# Mutating a minibinder against a YdaT family protein

The target is a toxin YdaT family protein from Enterobacteriaceae.

Target sequence: MQTVSFQQSSRASSNSLIFQCHQSESAVKDIDHRDICSAVRAWAAVEGRVTVALQIQEAAEELQVVGVDFSGQADVWNVKLFRWLDNKEDSAAYRRNIEQLVPAIMYVLPIRYRDRVVKNDTFAYRMARLEKEVSEAKQALMLDAPKKEKLKELGEGIFEMFRVDPDLTAPLLAMVTTMLGAM

Starting binder sequence: NNLTTKEKNQLILYLWDQLTDEVYLSVAQRAAIEATSSKKEKKRIKKERKETKERIASLIKQIFATL

Predicted starting complex, target first:
């Protein structure tokens, strides 16, 4: 029988609850819009705004983020997203849009940009993402998904494991990245 | 290369479950270290966590070797 959700308590949940009490308290509500903008723009400077916007949208759909208008194709959506991030006119609506997207942004933000927002990246969100990715990797294996899909899901699960347990060594992360690229 | 695709998937599922358990254990051990005031107990838990991380590395290698 599969454990159904992040909320499903198990024997490990006593220790997870201790983490949640220590780490989740105010991080989501205290996220600085400018730090998120800075991190996402640094990411986009390397990988491109369209690529970044699509990854954020995909994550938001997986996490079932509500209250955000993703309408438009990639070339419209990326412009809309970065207008909200820049928020040159200090719009409360743009701030709310980004606040709703924070879990999705933090879900896909590469580790190398996370230092700009690390104090706002709650442990609870990292654990929730880990639970989700672990389950998706199992589904891909159980359903014998194409090898590329199995690799994608396994790699994503392992990256989330590194995000909740950041003391894992950099050589191992480099090895996993290389194996994913070679496949 | 003796395993069928079905057998590979079953082995990887087993290793994946073990890996997941070890990661949750590592996270719990980190919390225990932070919550514990005894220097002797912290040292013991840190040693156990090092072993847990070594098993995590081994499980990841086995999964990719099986794919």
């Amino acid at each position: 029988m599969q454990t159904v959700s992040f909320q499903q308590s198990s024997r490990a949940s006593s220790n997870s609850l201790i983490f949640q009490c220590h780490q989740s308290e105010s991080a989501v509500k205290d996220i600085d819009h400018r730090d998120i903008c800075s991190a996402v723009r640094a990411w986009a400077a390397v990988e491109g705004r369209v690529t970044v916007a699509l990854q954020i949208q995909e994550a938001a759909e997986e996490l079932q983020v509500v209250g955000v208008d993703f309408s438009g194709q990639a070339d419209v959506w990326n412009v809309k997203l970065f207008r909200w991030l820049d928020n040159k006119e200090d719009s409360a609506a743009y701030r709310r849009n980004i606040e709703q997207l924070v879990p999705a942004i933090m879900y896909v933000l590469p580790i190398r940009y996370r230092d700009r927002v690390v104090k706002n990246d709650t442990f609870a969100y990292r654990m929730a993402r880990l639970e989700k990715e672990v389950s998706e990797a199992k589904q891909a294996l159980m359903l014998d998904a194409p090898k590329k899909e199995k690799l994608k899901e396994l790699g994503e699960g392992i990256f989330e494991m590194f995000r909740v347990d950041p003391d894992l060594t950099a050589p191992l992360l480099a090895m996993v990245t290389t194996m994913l690229g070679a496949m | 290369n003796n395993l069928t695709t079905k057998e590979k998937n079953q082995l990887i599922l087993y290793l994946w479950d073990q890996l997941t358990d070890e990661v949750y254990l590592s996270v719990a051990q980190r919390a225990a270290i932070e919550a514990t005031s005894s220097k002797k107990e912290k040292k013991r838990i840190k040693k156990e966590r090092k072993e847990t991380k070594e098993r995590i590395a081994s499980l990841i290698k086995q999964i990719f070797a099986t794919l």

All structures and binding outcomes here are computed predictions, not measurements.

## Mutant 1

Ile12Tyr, Leu13Tyr and Arg49Pro together are predicted to be severely damaging. In the starting design, our baseline, Ile12 and Leu13 on helix 1 cover target Leu141, while Arg49 on helix 2 forms salt bridges with target Asp165 and Asp167. The mutant cannot be placed reliably. The tyrosines may crowd the interface, and proline removes a charge and probably distorts its helix.

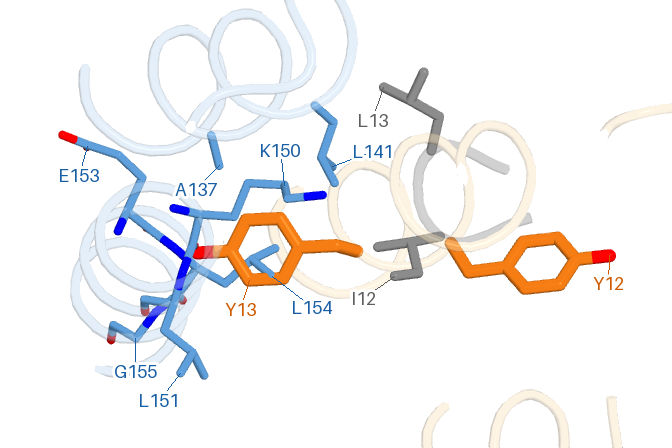
Ile12Tyr and Leu13Tyr laid onto the baseline pose near target Leu141 and Leu154, with old side chains gray, new ones orange and target residues blue. Here and below, any dashes link polar atoms that lie close in one sampled model; only those that persist from model to model count as bonds in the text.

## Mutant 2

Ile63Phe, on helix 2, is predicted to be strongly damaging. The ring keeps isoleucine's contact with target Leu154 and adds Ile158, but binder Ile60 loses target Ile158 and binder Phe64 loses target Leu151. The larger side chain seems to make room for itself at its neighbours' expense.

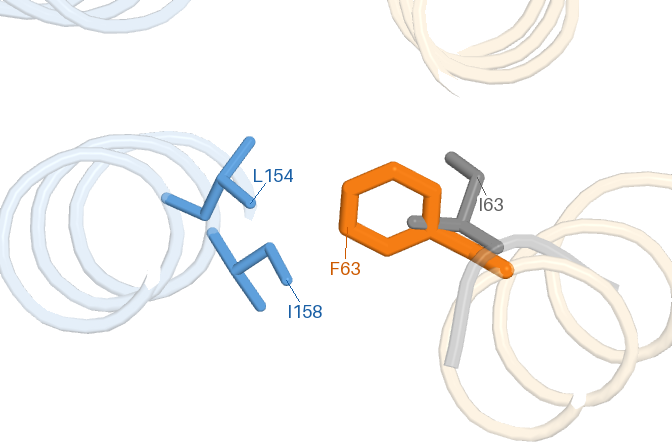
Ile63Phe beside target Leu154 and Ile158.

## Mutant 3

Thr20Val, on helix 1, is predicted to be tolerated, leaving the baseline unchanged. Both side chains rest on target Val134 and have nearly the same shape, which suggests that the threonine hydroxyl contributes little.

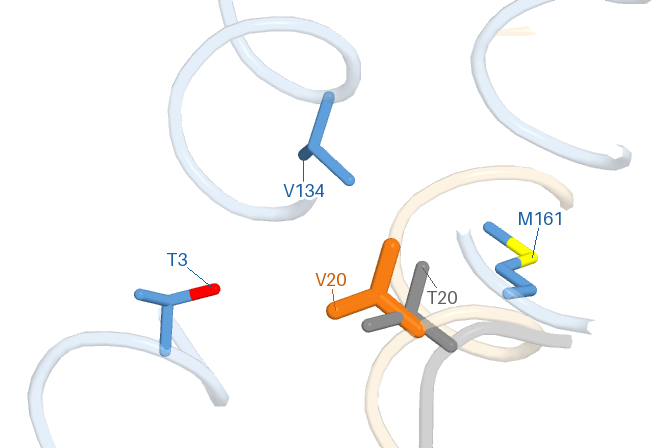
Thr20Val with target Thr3, Val134 and Met161.

## Mutant 4

The prediction for Ile12Val is neutral, so isoleucine stays. Although shorter by a carbon, valine still meets target Leu141 and also touches Leu154. Either branched hydrophobic residue appears adequate at this spot on helix 1.

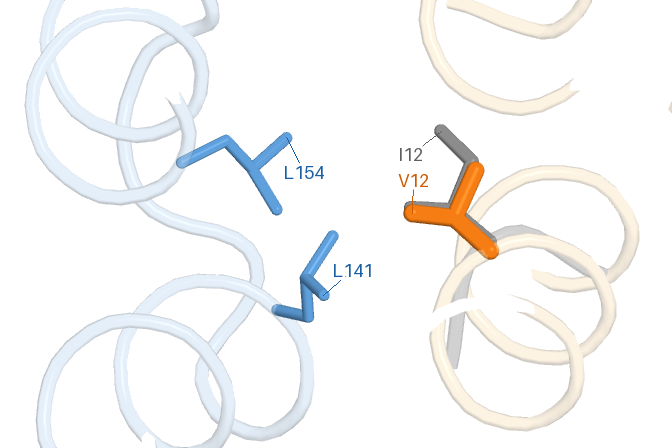
Ile12Val beside target Leu141 and Leu154.

## Mutant 5

Combining Leu15Gln, Gln18Pro and Lys53Met is predicted to be very damaging. Binder Leu15 and Gln18 have no lasting target contacts in the baseline, whereas Lys53 lies against target Asp167 and Leu168. No dependable arrangement emerges for the mutant. Proline, which lacks the backbone NH that a helix needs, is a plausible cause within helix 1, but it is not tested alone.

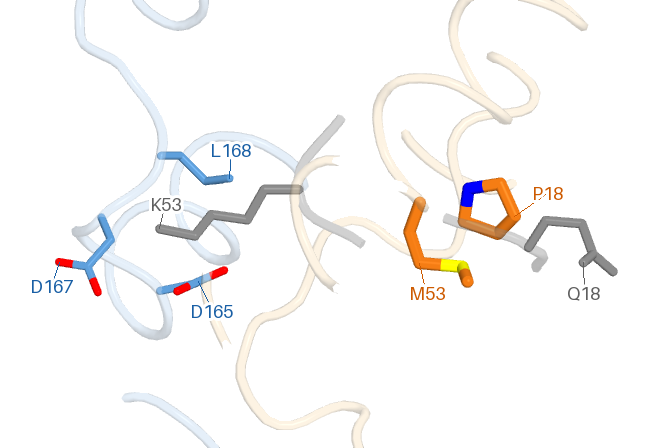
Gln18Pro and Lys53Met laid onto the baseline pose, with target Asp165, Asp167 and Leu168.

## Mutant 6

At the binder's C-terminus, Leu67Trp is predicted to be tolerated, and is not adopted. Leucine touches target Leu151, Leu154 and Met183, and the indole extends that reach to Lys147 and Lys150. The wider footprint brings no evident gain, which the contacts do not explain.

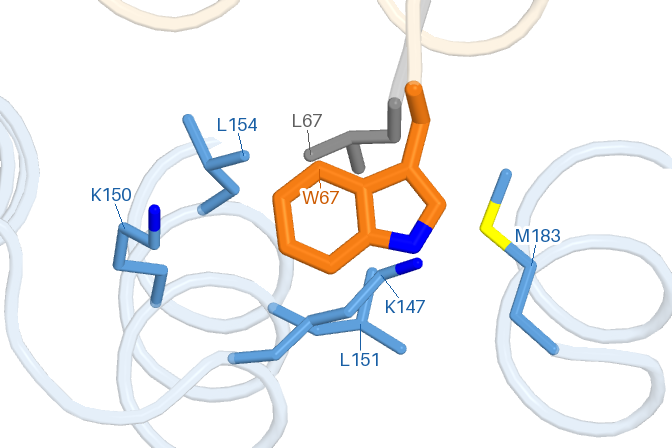
Leu67Trp among target Lys147, Lys150, Leu151, Leu154 and Met183.

## Mutant 7

Lys61Arg, on helix 2, is predicted to make little difference, and the baseline stands. Both residues lean on target Met175, presumably through the aliphatic stem they have in common.

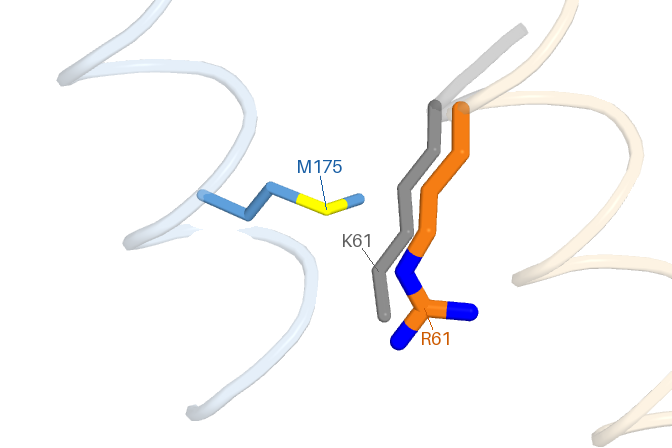
Lys61Arg beside target Met175.

## Mutant 8

Thr20Ile, Ala28His and Arg49Glu are jointly predicted to be damaging. Ile20 still meets target Val134, and position 28 remains out of contact. Glu49, however, gives up the salt bridges to target Asp165 and Asp167, although binder Lys53 now pairs with Asp165. An acid facing an acidic loop is the likeliest problem, though the other mutations may contribute.

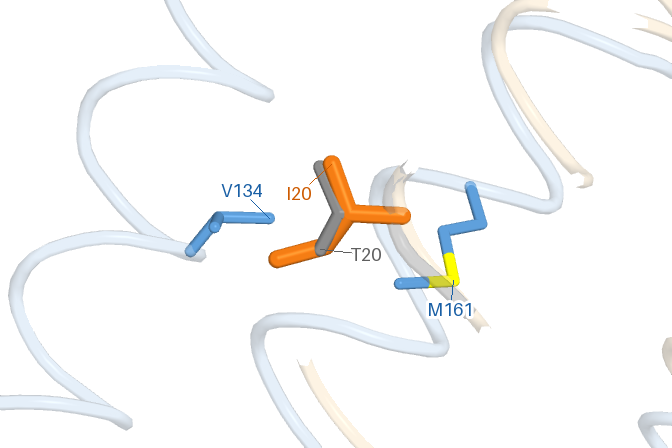
Thr20Ile with target Val134 and Met161.

## Mutant 9

Val27Pro is predicted to be severely damaging. Valine sits against target Phe123 and Val164; proline holds neither, and neighbouring binder Ser26 loses its hydrogen bond to target Asp165. Proline probably disturbs the backbone of helix 1.

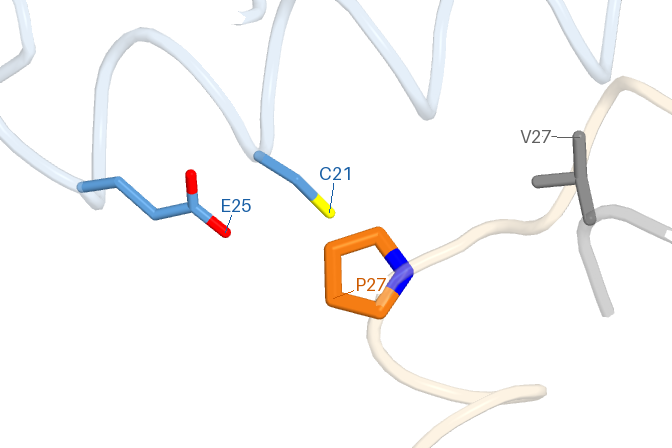
Val27Pro, with the old binder laid onto the new pose, and target Cys21 and Glu25.

## Mutant 10

Asp21Ser, Tyr24Lys and Lys53Ile together are predicted to be advantageous, and become the baseline. Position 21 has no steady partner before or after. Lys24 trades tyrosine's packing against target Met127 and Leu130 for a salt bridge with Glu131. Ile53 keeps target Leu168 and exchanges Asp167 for Pro171, a nonpolar setting that should suit it. The gain cannot be assigned to any one mutation.

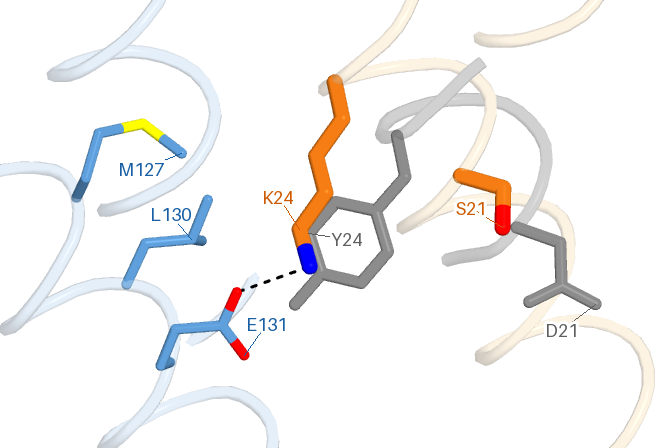
Tyr24Lys and Asp21Ser with target Met127, Leu130 and Glu131.

## Mutant 11

Gln18Arg is predicted to be tolerated, with no change of baseline. Neither side chain engages the target from this position on helix 1, which probably explains why the added charge matters so little.

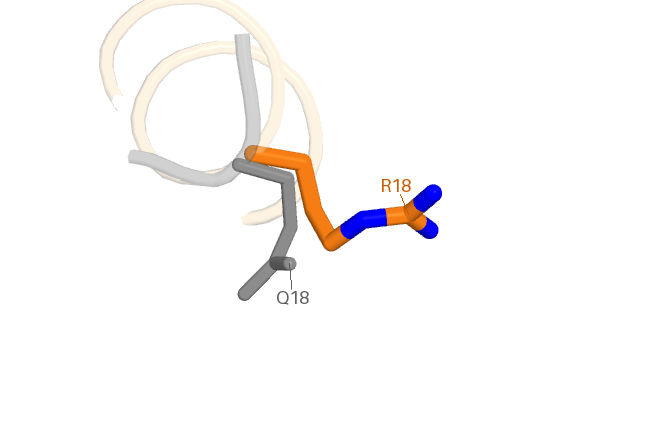
Gln18Arg, with no target residue near enough to draw.

## Mutant 12

Val27Ala is predicted to be advantageous and is carried forward. Alanine retains target Phe123 but releases Val164 and Asp165. Meanwhile binder Lys24 gains target Met127, and binder Arg30 forms a salt bridge with target Asp167. A small residue that, unlike proline, favors a helix may let its neighbours settle against the target.

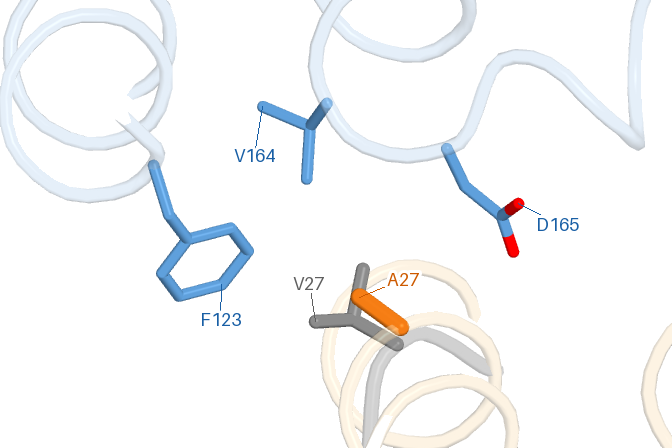
Val27Ala beside target Phe123, Val164 and Asp165.

## Mutant 13

The combination of Asn9Arg, Ile12Gly, Trp16Val and Leu67Trp is predicted to be strongly damaging. In the baseline, Asn9 hydrogen-bonds to target Asp144, Lys150 and the Leu141 backbone, and Ile12 covers Leu141. Trp16 nestles among target Val134, Ala137, Lys138, Leu154, Gly157, Ile158 and Met161, hydrogen-bonding to the Val134 backbone. The mutant's placement is uncertain, but valine could hardly fill that space, and the mutations at 9 and 12 may compound the loss.

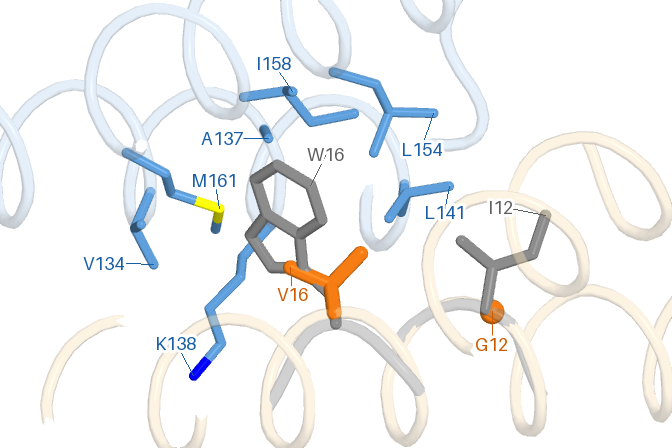
Trp16Val and Ile12Gly laid onto the baseline pose near target Val134, Leu141, Leu154 and Met161.

## Mutant 14

Leu13Ile, Trp16Asp, Arg30Val and Lys61Tyr, made together, are predicted to be very damaging. The model finds no trustworthy complex, leaving only the old contacts as clues. Asp16 would put a charge in tryptophan's largely nonpolar pocket, and Val30 cannot form the salt bridge to target Asp167. Packing may also suffer where binder Leu13 meets target Leu141 and Met142, and binder Lys61 meets target Met175.

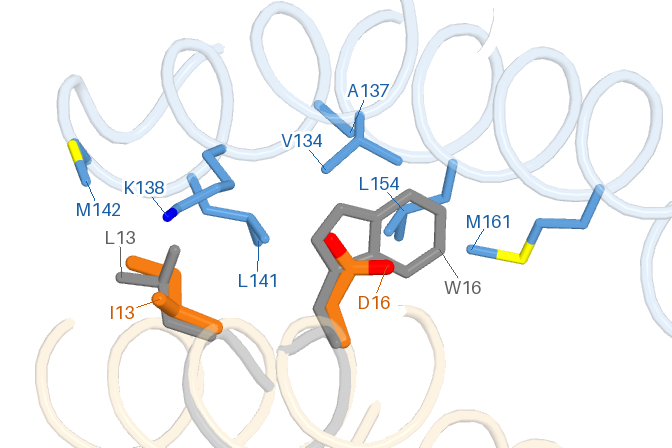
Trp16Asp and Leu13Ile laid onto the baseline pose near target Val134, Lys138, Leu141 and Met142.

## Mutant 15

Retried on the current baseline, Thr20Val is again predicted to be neutral and is not kept. Valine simply takes over threonine's contact with target Val134.

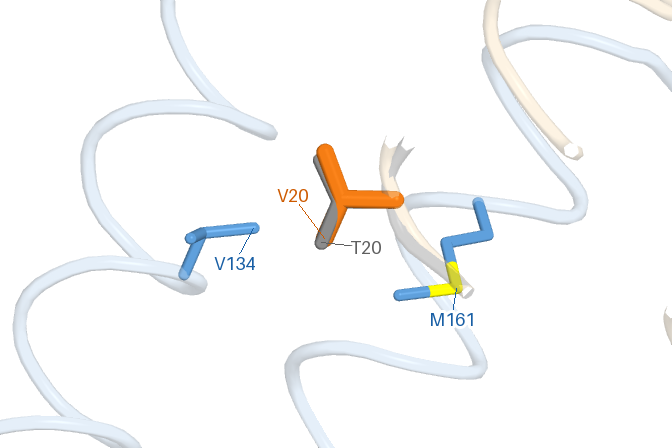
Thr20Val with target Val134 and Met161.

## Mutant 16

Gln18Arg, Thr20Val, Lys24Ile and Arg49Lys are collectively predicted to be advantageous, and all enter the baseline. Arg18 stays clear of the target, Val20 keeps target Val134, and Lys49 preserves the salt bridges to target Asp165 and Asp167. Ile24 gives up target Glu131, retains Met127 and adds Ile18. Binder Arg30 also gains packing against target Pro166 and Asp167. Since the mutations at 18 and 20 are neutral singly, those at 24 and 49 are likelier contributors, but neither is isolated.

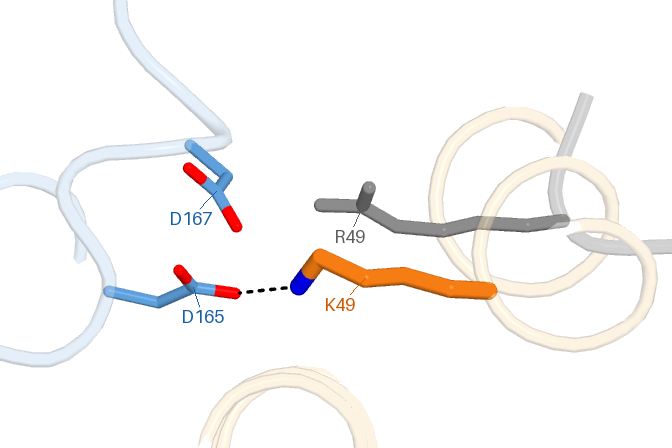
Arg49Lys beside target Asp165 and Asp167.

## Mutant 17

Phe64Tyr, on helix 2, is predicted to be severely damaging. Phenylalanine sits among target Leu151, Ile158, Met179, Leu180 and Met183. Of these, tyrosine keeps only Leu151 and Met179, and it hydrogen-bonds to the target's Lys147 backbone. The binder shifts, with Leu13 losing target Met142 and Ile24 losing target Ile18. The hydrophobic pocket apparently cannot accommodate the hydroxyl.

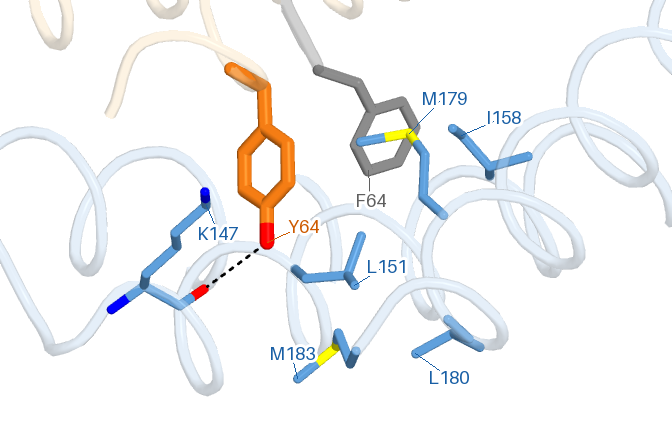
Phe64Tyr among target Lys147, Leu151, Ile158, Met179, Leu180 and Met183.

## The final design

Mutant 16 is the best design, predicted to be a large improvement on the start, with a confidently modelled interface. It carries Gln18Arg, Thr20Val, Asp21Ser, Tyr24Ile, Val27Ala, Arg49Lys and Lys53Ile.

Final binder sequence: NNLTTKEKNQLILYLWDRLVSEVILSAAQRAAIEATSSKKEKKRIKKEKKETIERIASLIKQIFATL

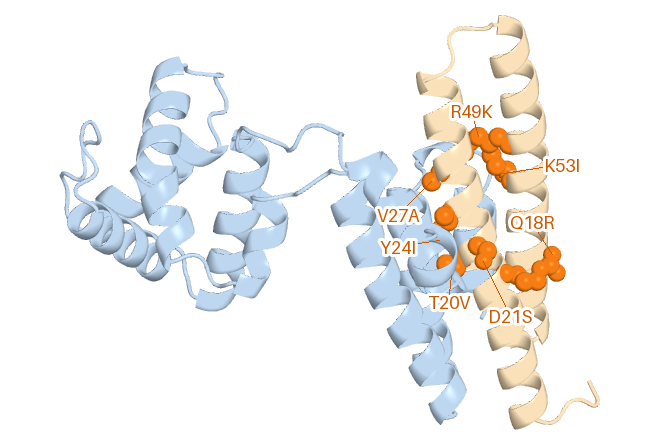
The final complex, with the target pale blue, the binder pale orange and side chains that differ from the start as orange spheres.

## What this target wants

The predictions favor two intact helices presenting a hydrophobic face, with Trp16 between the target helices bearing Val134 and Ile158, and Phe64 in the pocket around target Leu151 and Met179. Aliphatic binder residues at 12, 13, 53, 60 and 67 extend that face. The favored design also has a small branched residue at 20, isoleucine at 24 and alanine at 27. Its polar contacts include hydrogen bonds from Asn9 and Ser26, Asp17 paired with target Lys138, and positive side chains at 30 and 49 facing the target's acidic Asp165 and Asp167 loop.

The predictions argue against proline at binder position 27, phenylalanine at 63 and tyrosine at 64. Less directly, because the evidence comes from combined mutations, they discourage other helical prolines, a small or charged residue at 16 and an acid at 49.